Editing a minibinder against an archease domain protein

A lysine stood out at this site, a positive charge on a strand with acidic residues close by. It belonged to the target, an archease domain-containing protein from the unclassified Parcubacteria group, and it faced a helical minibinder of 63 residues. The structures and every change in binding were computed, and none was checked by measurement.

Target sequence: MKQFELLPHTADIRLKVYGRDLKELFINAVKALAFLLKEEVDQKKTRAAQQTVSATSNDIPNLLVDFLSEILTRSEIHNIVYPEVEDMSIQPLRTTHSAEAILIGYPVEKFDRDVKAVTYHEVDIERNDEGMLETLLVFDI

Starting binder sequence: MTEEEKEELARRLLEAYRARGRLRRALRERGGSPELAEAMRALRRAMAILQSLARANGVEVPR

Predicted structure:
């Protein structure tokens, strides 16, 4: 099943991300961010690192952006890409939503791309005709 | 958004990119710290908001 796909663009990177439910959508968004930062990780010379990441926000689309932004910040500070989710929870409440995950990361010497930000632009989580949740993600590079 | 507002948005976004460059140099020089992480988080949030507005209003930011 398709987890994400790169869309045509001129000035930034646009991805569409899918999931059967919200948890899977968030996991696939984490994988998409990792892919943008480092398409291939040399696992023969790297060791896994664990990182707990959490975010809260006033709605689910913003929560996704804020969650990915926390991961991106940690990736840039530590020079680690986090392509794997070991555990994930999302609590969609009436006024405040939270996400928390344990990520597995791999140190890198440099990233493939300088991802400057995850934007709120066009993030809109909807169920498509195939019953999958989907959204666009727009990255400032 | 007026043309004046679009120009101000572009200037602010460019300033944010320059500030990011300074923070990244500090990261290389000092390594990570709670203070540097918070500064990076705050700047990233500002860039996310500014870029969202730029895209919504057709503003392109030169670099």
């Amino acid at each position: 099943m398709k987890q994400f796909e790169l869309l045509p663009h001129t000035a930034d990177i646009r991805l569409k991300v899918y999931g059967r439910d919200l948890k899977e959508l968030f996991i696939n968004a984490v994988k998409a961010l990792a892919f943008l930062l480092k398409e291939e990780v040399d696992q023969k010379k790297t060791r896994a690192a664990q990182q707990t990441v959490s975010a809260t926000s006033n709605d689910i689309p913003n929560l996704l952006v804020d969650f990915l932004s926390e991961i991106l910040t940690r990736s840039e500070i530590h020079n680690i890409v986090y392509p794997e989710v070991e555990d994930m929870s999302i609590q969609p409440l009436r006024t405040t939503h939270s996400a928390e995950a344990i990520l597995i990361g791999y140190p890198v010497e440099k990233f493939d791309r300088d991802v400057k930000a995850v934007t709120y632009h066009e993030v809109d989580i909807e169920r498509n005709d195939e019953g999958m949740l989907e959204t666009l993600l727009v990255f400032d590079i | 958004m007026t043309e004046e507002e679009k120009e101000e948005l572009a200037r602010r976004l460019l300033e944010a990119y320059r500030a990011r460059g300074r923070l990244r140099r500090a990261l290389r020089e000092r390594g990570g710290s709670p203070e540097l992480a918070e500064a990076m988080r705050a700047l990233r949030r500002a860039m996310a908001i500014l870029q969202s507005l730029a895209r919504a209003n057709g503003v392109e930011v030169p670099r």

In the first round, modeling suggested that glutamate in place of Leu27, on the binder's first helix, greatly loosened binding relative to the starting design. The leucine had rested against target Ile77, and a carboxylate would be a poor partner for that hydrocarbon. The variant could not be placed reliably, so this explanation remained tentative.

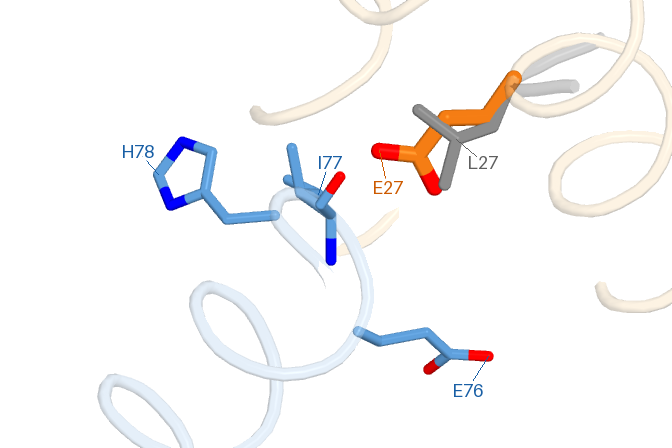
Glutamate (orange) in place of Leu27 (gray), with the variant overlaid on the earlier pose and target Glu76, Ile77 and His78 in blue. Only one of the repeated predictions is pictured each time, with dashes for its possible hydrogen bonds; the text goes by what most predictions agree on, which may be fewer bonds.

When methionine was introduced in place of Arg20, on the same helix, predicted binding declined. The arginine had formed salt bridges with target Glu76 and Asp114 while lying against target Lys116, despite their like charges. Methionine cannot form such bridges, but its pose was too uncertain to establish the cause.

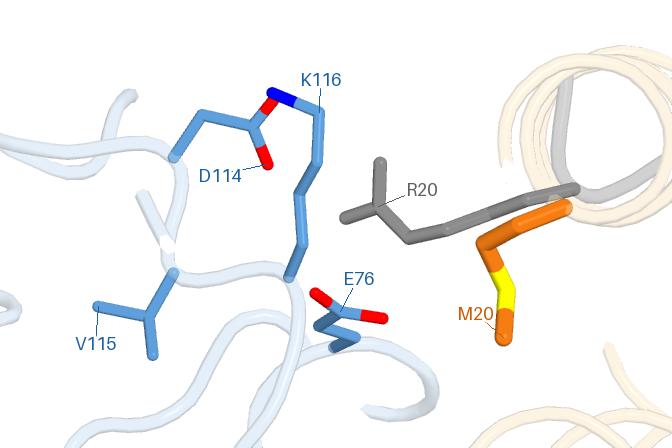
Methionine in place of Arg20, near target Glu76, Asp114 and Lys116.

Next came methionine in place of Arg55, on the second helix, and computed binding improved. The arginine had touched target Asp12, His121 and Val138, pairing its charge with the aspartate. Methionine gave up that salt bridge, kept the packing and added target Thr119. I inferred that a flexible, nonpolar chain suited this patch better than a charged one. This variant became the working design.

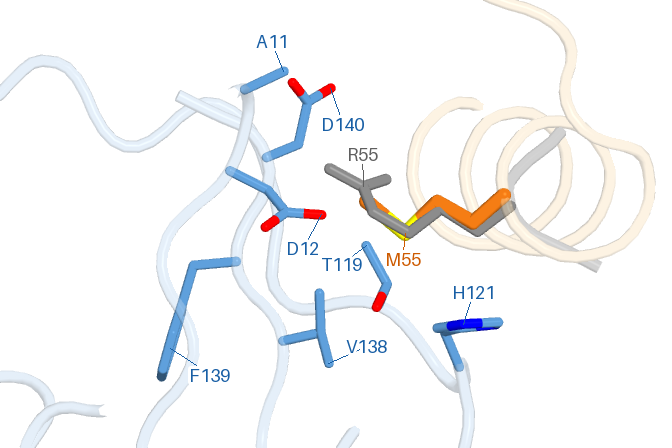
Methionine in place of Arg55, among target Asp12, Thr119, His121 and Val138.

Isoleucine in place of Gln51, a turn away, probably improved binding further, according to the model. Both side chains lay against target Thr119 and Asp140. Elsewhere, binder Met47 came onto target Lys116, and binder Tyr17 lost its packing against target Asp140. The stiffer, nonpolar isoleucine may have been cheaper to bury than an amide. The edit was carried forward.

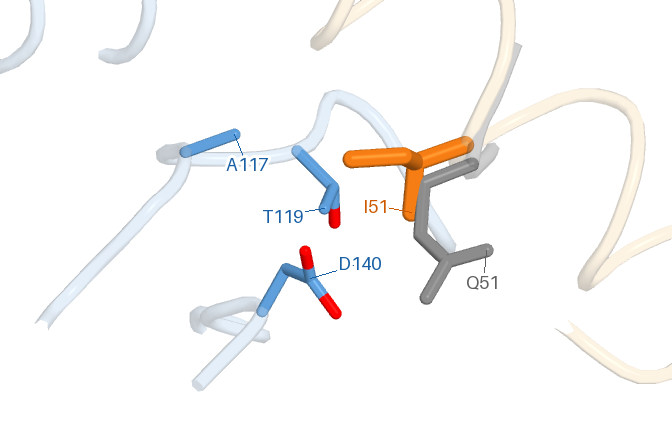
Isoleucine in place of Gln51, beside target Ala117, Thr119 and Asp140.

The modeled complex suggested that glutamate in place of Arg20 loosened binding sharply against the working design. The bridges to target Glu76 and Asp114 vanished, and a negative charge now sat close to Glu76. Binder Met40, Met47 and Arg63 also lost contacts. Repulsion plausibly contributed, and arginine stayed.

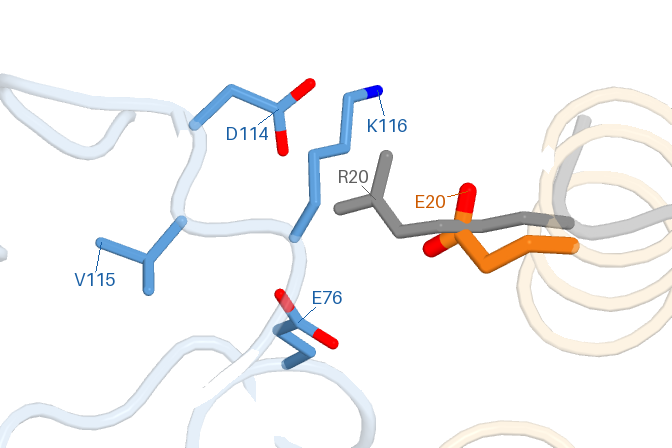
Glutamate in place of Arg20, near target Glu76, Asp114 and Lys116.

With serine in place of Ala37, on the second helix, predicted binding held about steady. Alanine had only grazed target Thr73 and Ile77, and serine just brushed Ile77. The new hydroxyl apparently found no partner, and the edit was not kept.

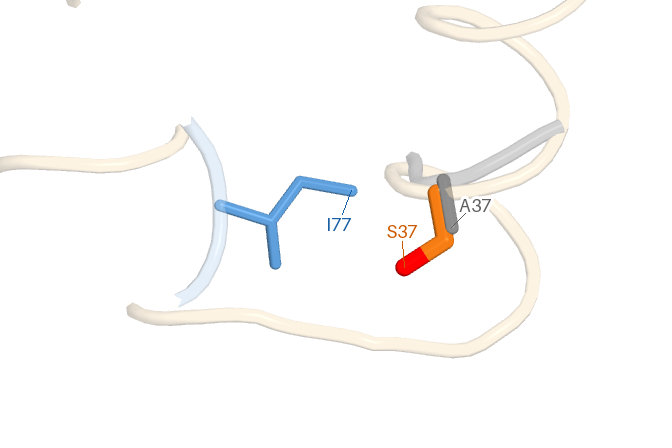
Serine in place of Ala37, beside target Ile77.

The next round put tryptophan in place of Arg63, at the end of the binder's tail, and computed binding worsened greatly. Arginine had paired with target Asp140 and hydrogen-bonded to the backbone of target Ala11 and Ile141. Tryptophan lay against target Pro8 and His9 instead, which seemed poor compensation for a polar anchor. Arginine remained.

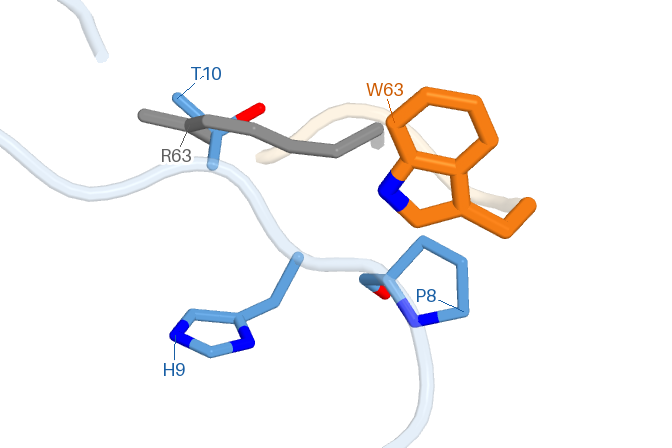
Tryptophan in place of Arg63, near target Pro8, His9 and Thr10, with the old binder overlaid on the new pose.

Phenylalanine in place of Arg20 probably made little difference to binding, by the prediction. The ring only skimmed target Glu76 and Lys116, and arginine's salt bridges were gone. However, binder Arg24 gained a hydrogen bond to the backbone of target Val115, and binder Tyr17 and Leu27 gained packing, while binder Met47 and Met55 lost some. These shifts may have balanced out, and the working design stood.

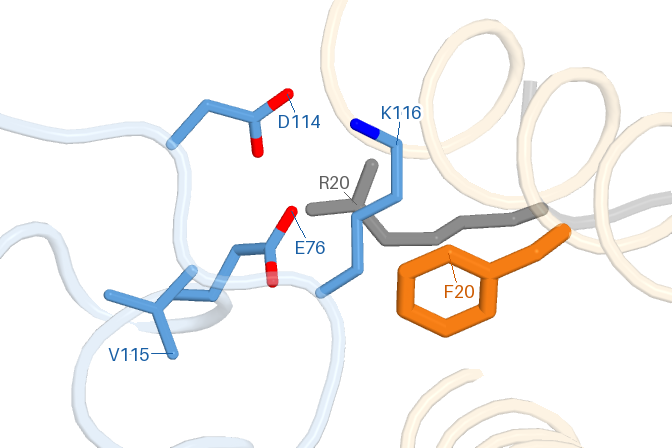
Phenylalanine in place of Arg20, near target Glu76, Asp114, Val115 and Lys116.

Modeling indicated that serine in place of Met55 loosened binding severely. Serine reached target His121 but fell short of target Asp12, Thr119 and Val138. Taken with the arginine result, this suggested that the position needed length to cover the patch, preferably without charge. Methionine was retained.

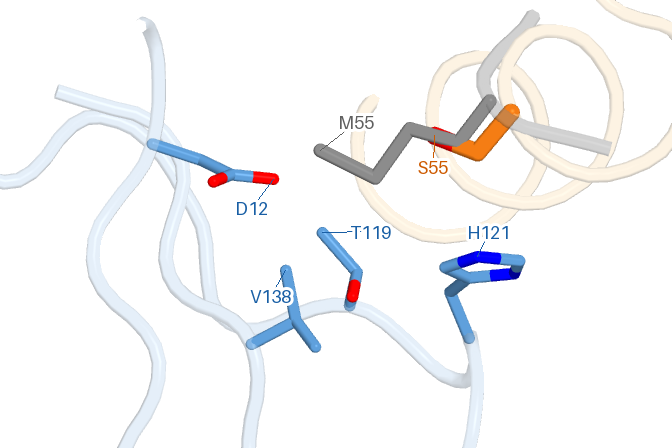
Serine in place of Met55, with target Asp12, Thr119, His121 and Val138.

When methionine went in place of Leu27, predicted binding declined. It still met target Ile77, but binder Met40 lost its own contact there, while binder Tyr17 regained packing against target Asp140. Leucine was kept, and its branched shape seemed to matter as well as its nonpolar character.

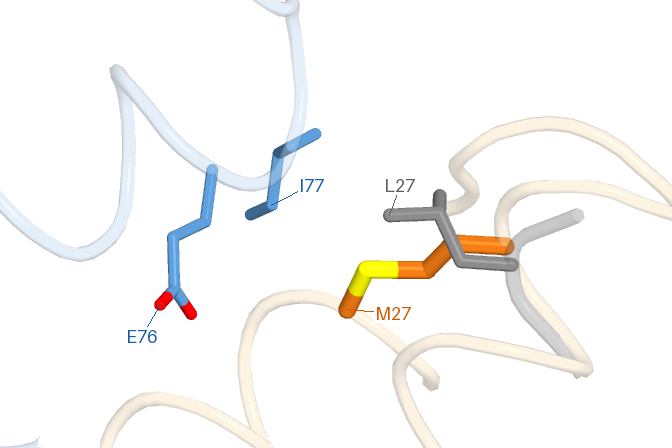
Methionine in place of Leu27, beside target Glu76 and Ile77.

Then came asparagine in place of Arg44, on the second helix, and computed binding roughly held. On the target, arginine had touched Ser69 and Leu72, formed a salt bridge with Glu76, and hydrogen-bonded to Thr73 and the Lys116 backbone. Asparagine hydrogen-bonded to Thr73 and Glu76, and binder Arg45 picked up a salt bridge with target Glu70. Those links may have offset the losses, but the edit was not adopted.

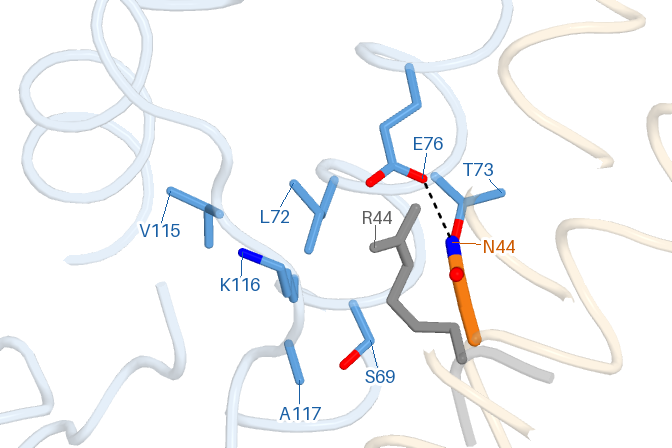
Asparagine in place of Arg44, among target Ser69, Leu72, Thr73, Glu76 and Lys116.

Valine in place of Arg41, also on the second helix, was expected to make little difference to binding. The salt bridge with target Glu70 gave way to packing against target Thr73. Binder Arg45 again paired with Glu70, perhaps covering for its neighbor. The working design was unchanged.

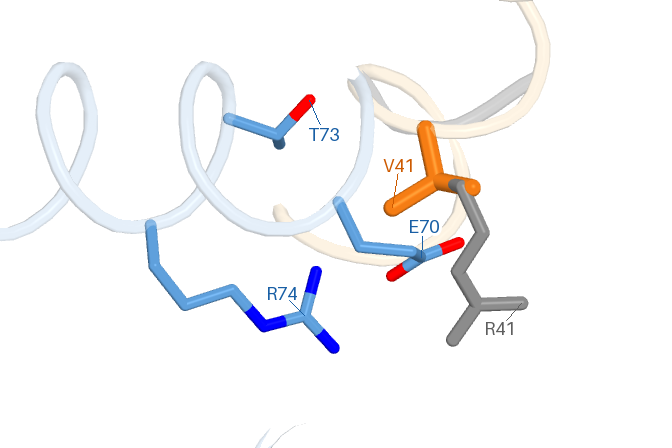
Valine in place of Arg41, near target Glu70, Thr73 and Arg74.

The modeled complex suggested that alanine in place of Ile49, further along that helix, loosened binding. Either residue made only glancing contact with target Tyr120, so the contacts did not explain the loss. Isoleucine stayed.

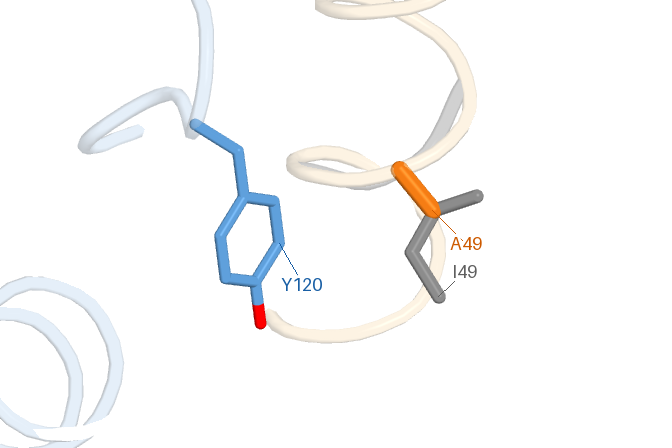
Alanine in place of Ile49, beside target Tyr120.

When methionine was introduced in place of Arg41, predicted binding stayed about level. It lost the salt bridge but stretched across target Ser69, Glu70 and Thr73. As with valine, the charge at this position looked replaceable, and the edit was not carried forward.

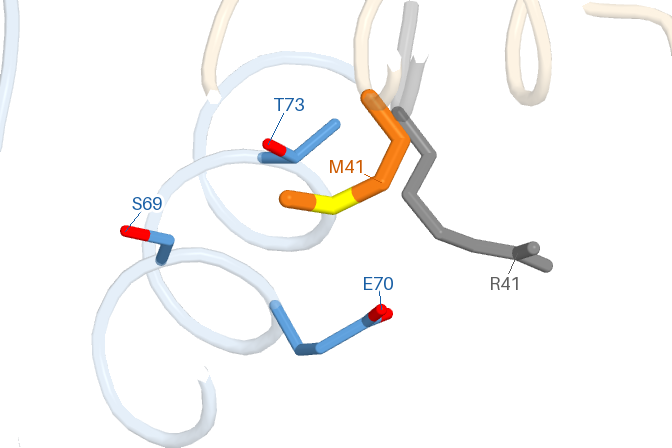
Methionine in place of Arg41, near target Ser69, Glu70 and Thr73.

Another round put lysine in place of Arg20, and computed binding worsened greatly. No trustworthy pose emerged to show whether lysine could reach target Glu76 and Asp114 as arginine had. Since neutral phenylalanine had been tolerated, charge alone could not explain this position. Arginine, which stayed, shares a broad, flat end with phenylalanine, and that shape may be what methionine, glutamate and lysine lacked.

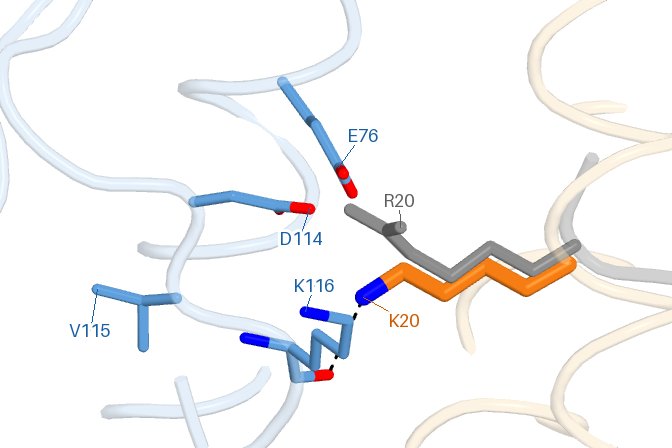
Lysine in place of Arg20, near target Glu76, Asp114 and Lys116.

Lysine in place of Arg63 probably improved binding, according to the model. It preserved the salt bridge with target Asp140 and the hydrogen bond to the backbone of target Ile141, though it let go of target Ala11. It also lay against target Lys116 without the close approach of like charges seen with arginine. Keeping the anchor while easing repulsion was a plausible reason, and the edit joined the working design.

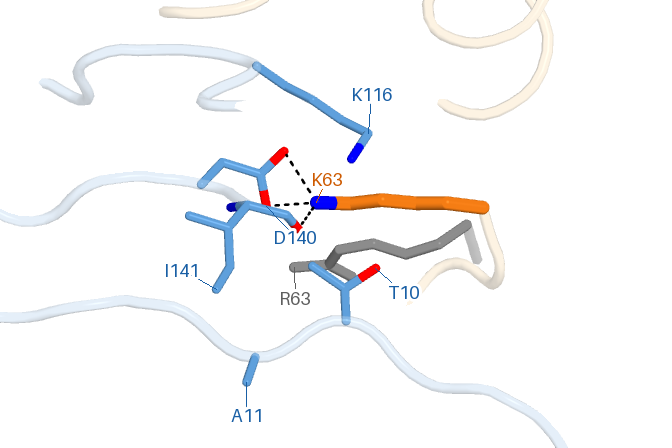
Lysine in place of Arg63, among target Ala11, Lys116, Asp140 and Ile141.

Modeling suggested that asparagine in place of Tyr17, on the first helix, loosened binding. Tyrosine had leaned on target Lys116 and hydrogen-bonded to target Asp140, whereas asparagine scarcely reached the lysine and lost the bond. New contacts from binder Arg24, Met40 and Lys63 apparently did not make up for the shorter side chain, and tyrosine was retained.

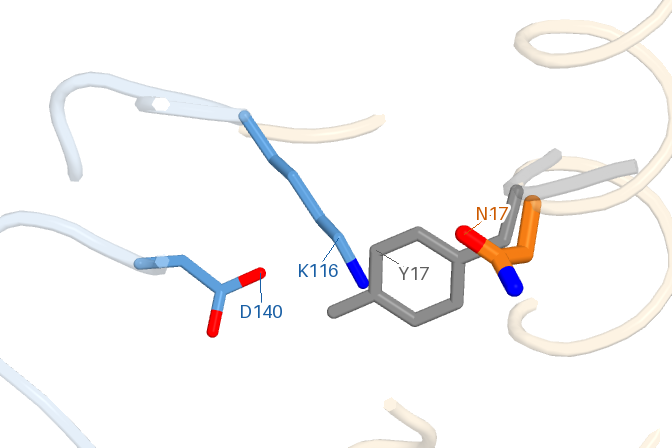
Asparagine in place of Tyr17, near target Lys116 and Asp140.

The best design overall carried isoleucine in place of Gln51, methionine in place of Arg55 and lysine in place of Arg63, and was predicted to bind far better than the start.

Final binder sequence: MTEEEKEELARRLLEAYRARGRLRRALRERGGSPELAEAMRALRRAMAILISLAMANGVEVPK

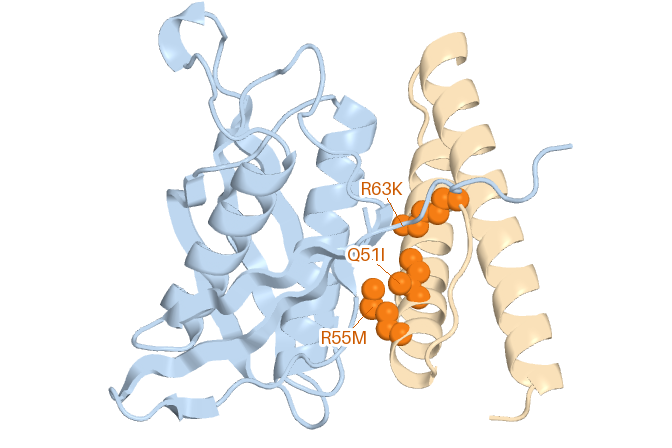
The whole final complex, with the target pale blue, the binder pale orange and the changed side chains Ile51, Met55 and Lys63 as orange spheres.

Against this target, the predictions favored nonpolar side chains around target Thr119 and Val138, with isoleucine at binder position 51 and a long methionine at 55. They also favored leucine at 27 against target Ile77. Around target Lys116 and Asp140, they preferred a tyrosine at 17 that could both pack and hydrogen-bond, and a lysine at 63 to anchor the tail. Position 20, facing target Glu76 and Asp114, did best with arginine or phenylalanine. Binder positions 37, 41 and 44 tolerated the edits tried, even where salt bridges were lost. The predictions argued against glutamate or methionine at 20 and 27, lysine at 20, tryptophan at 63, and short side chains at 17, 49 and 55.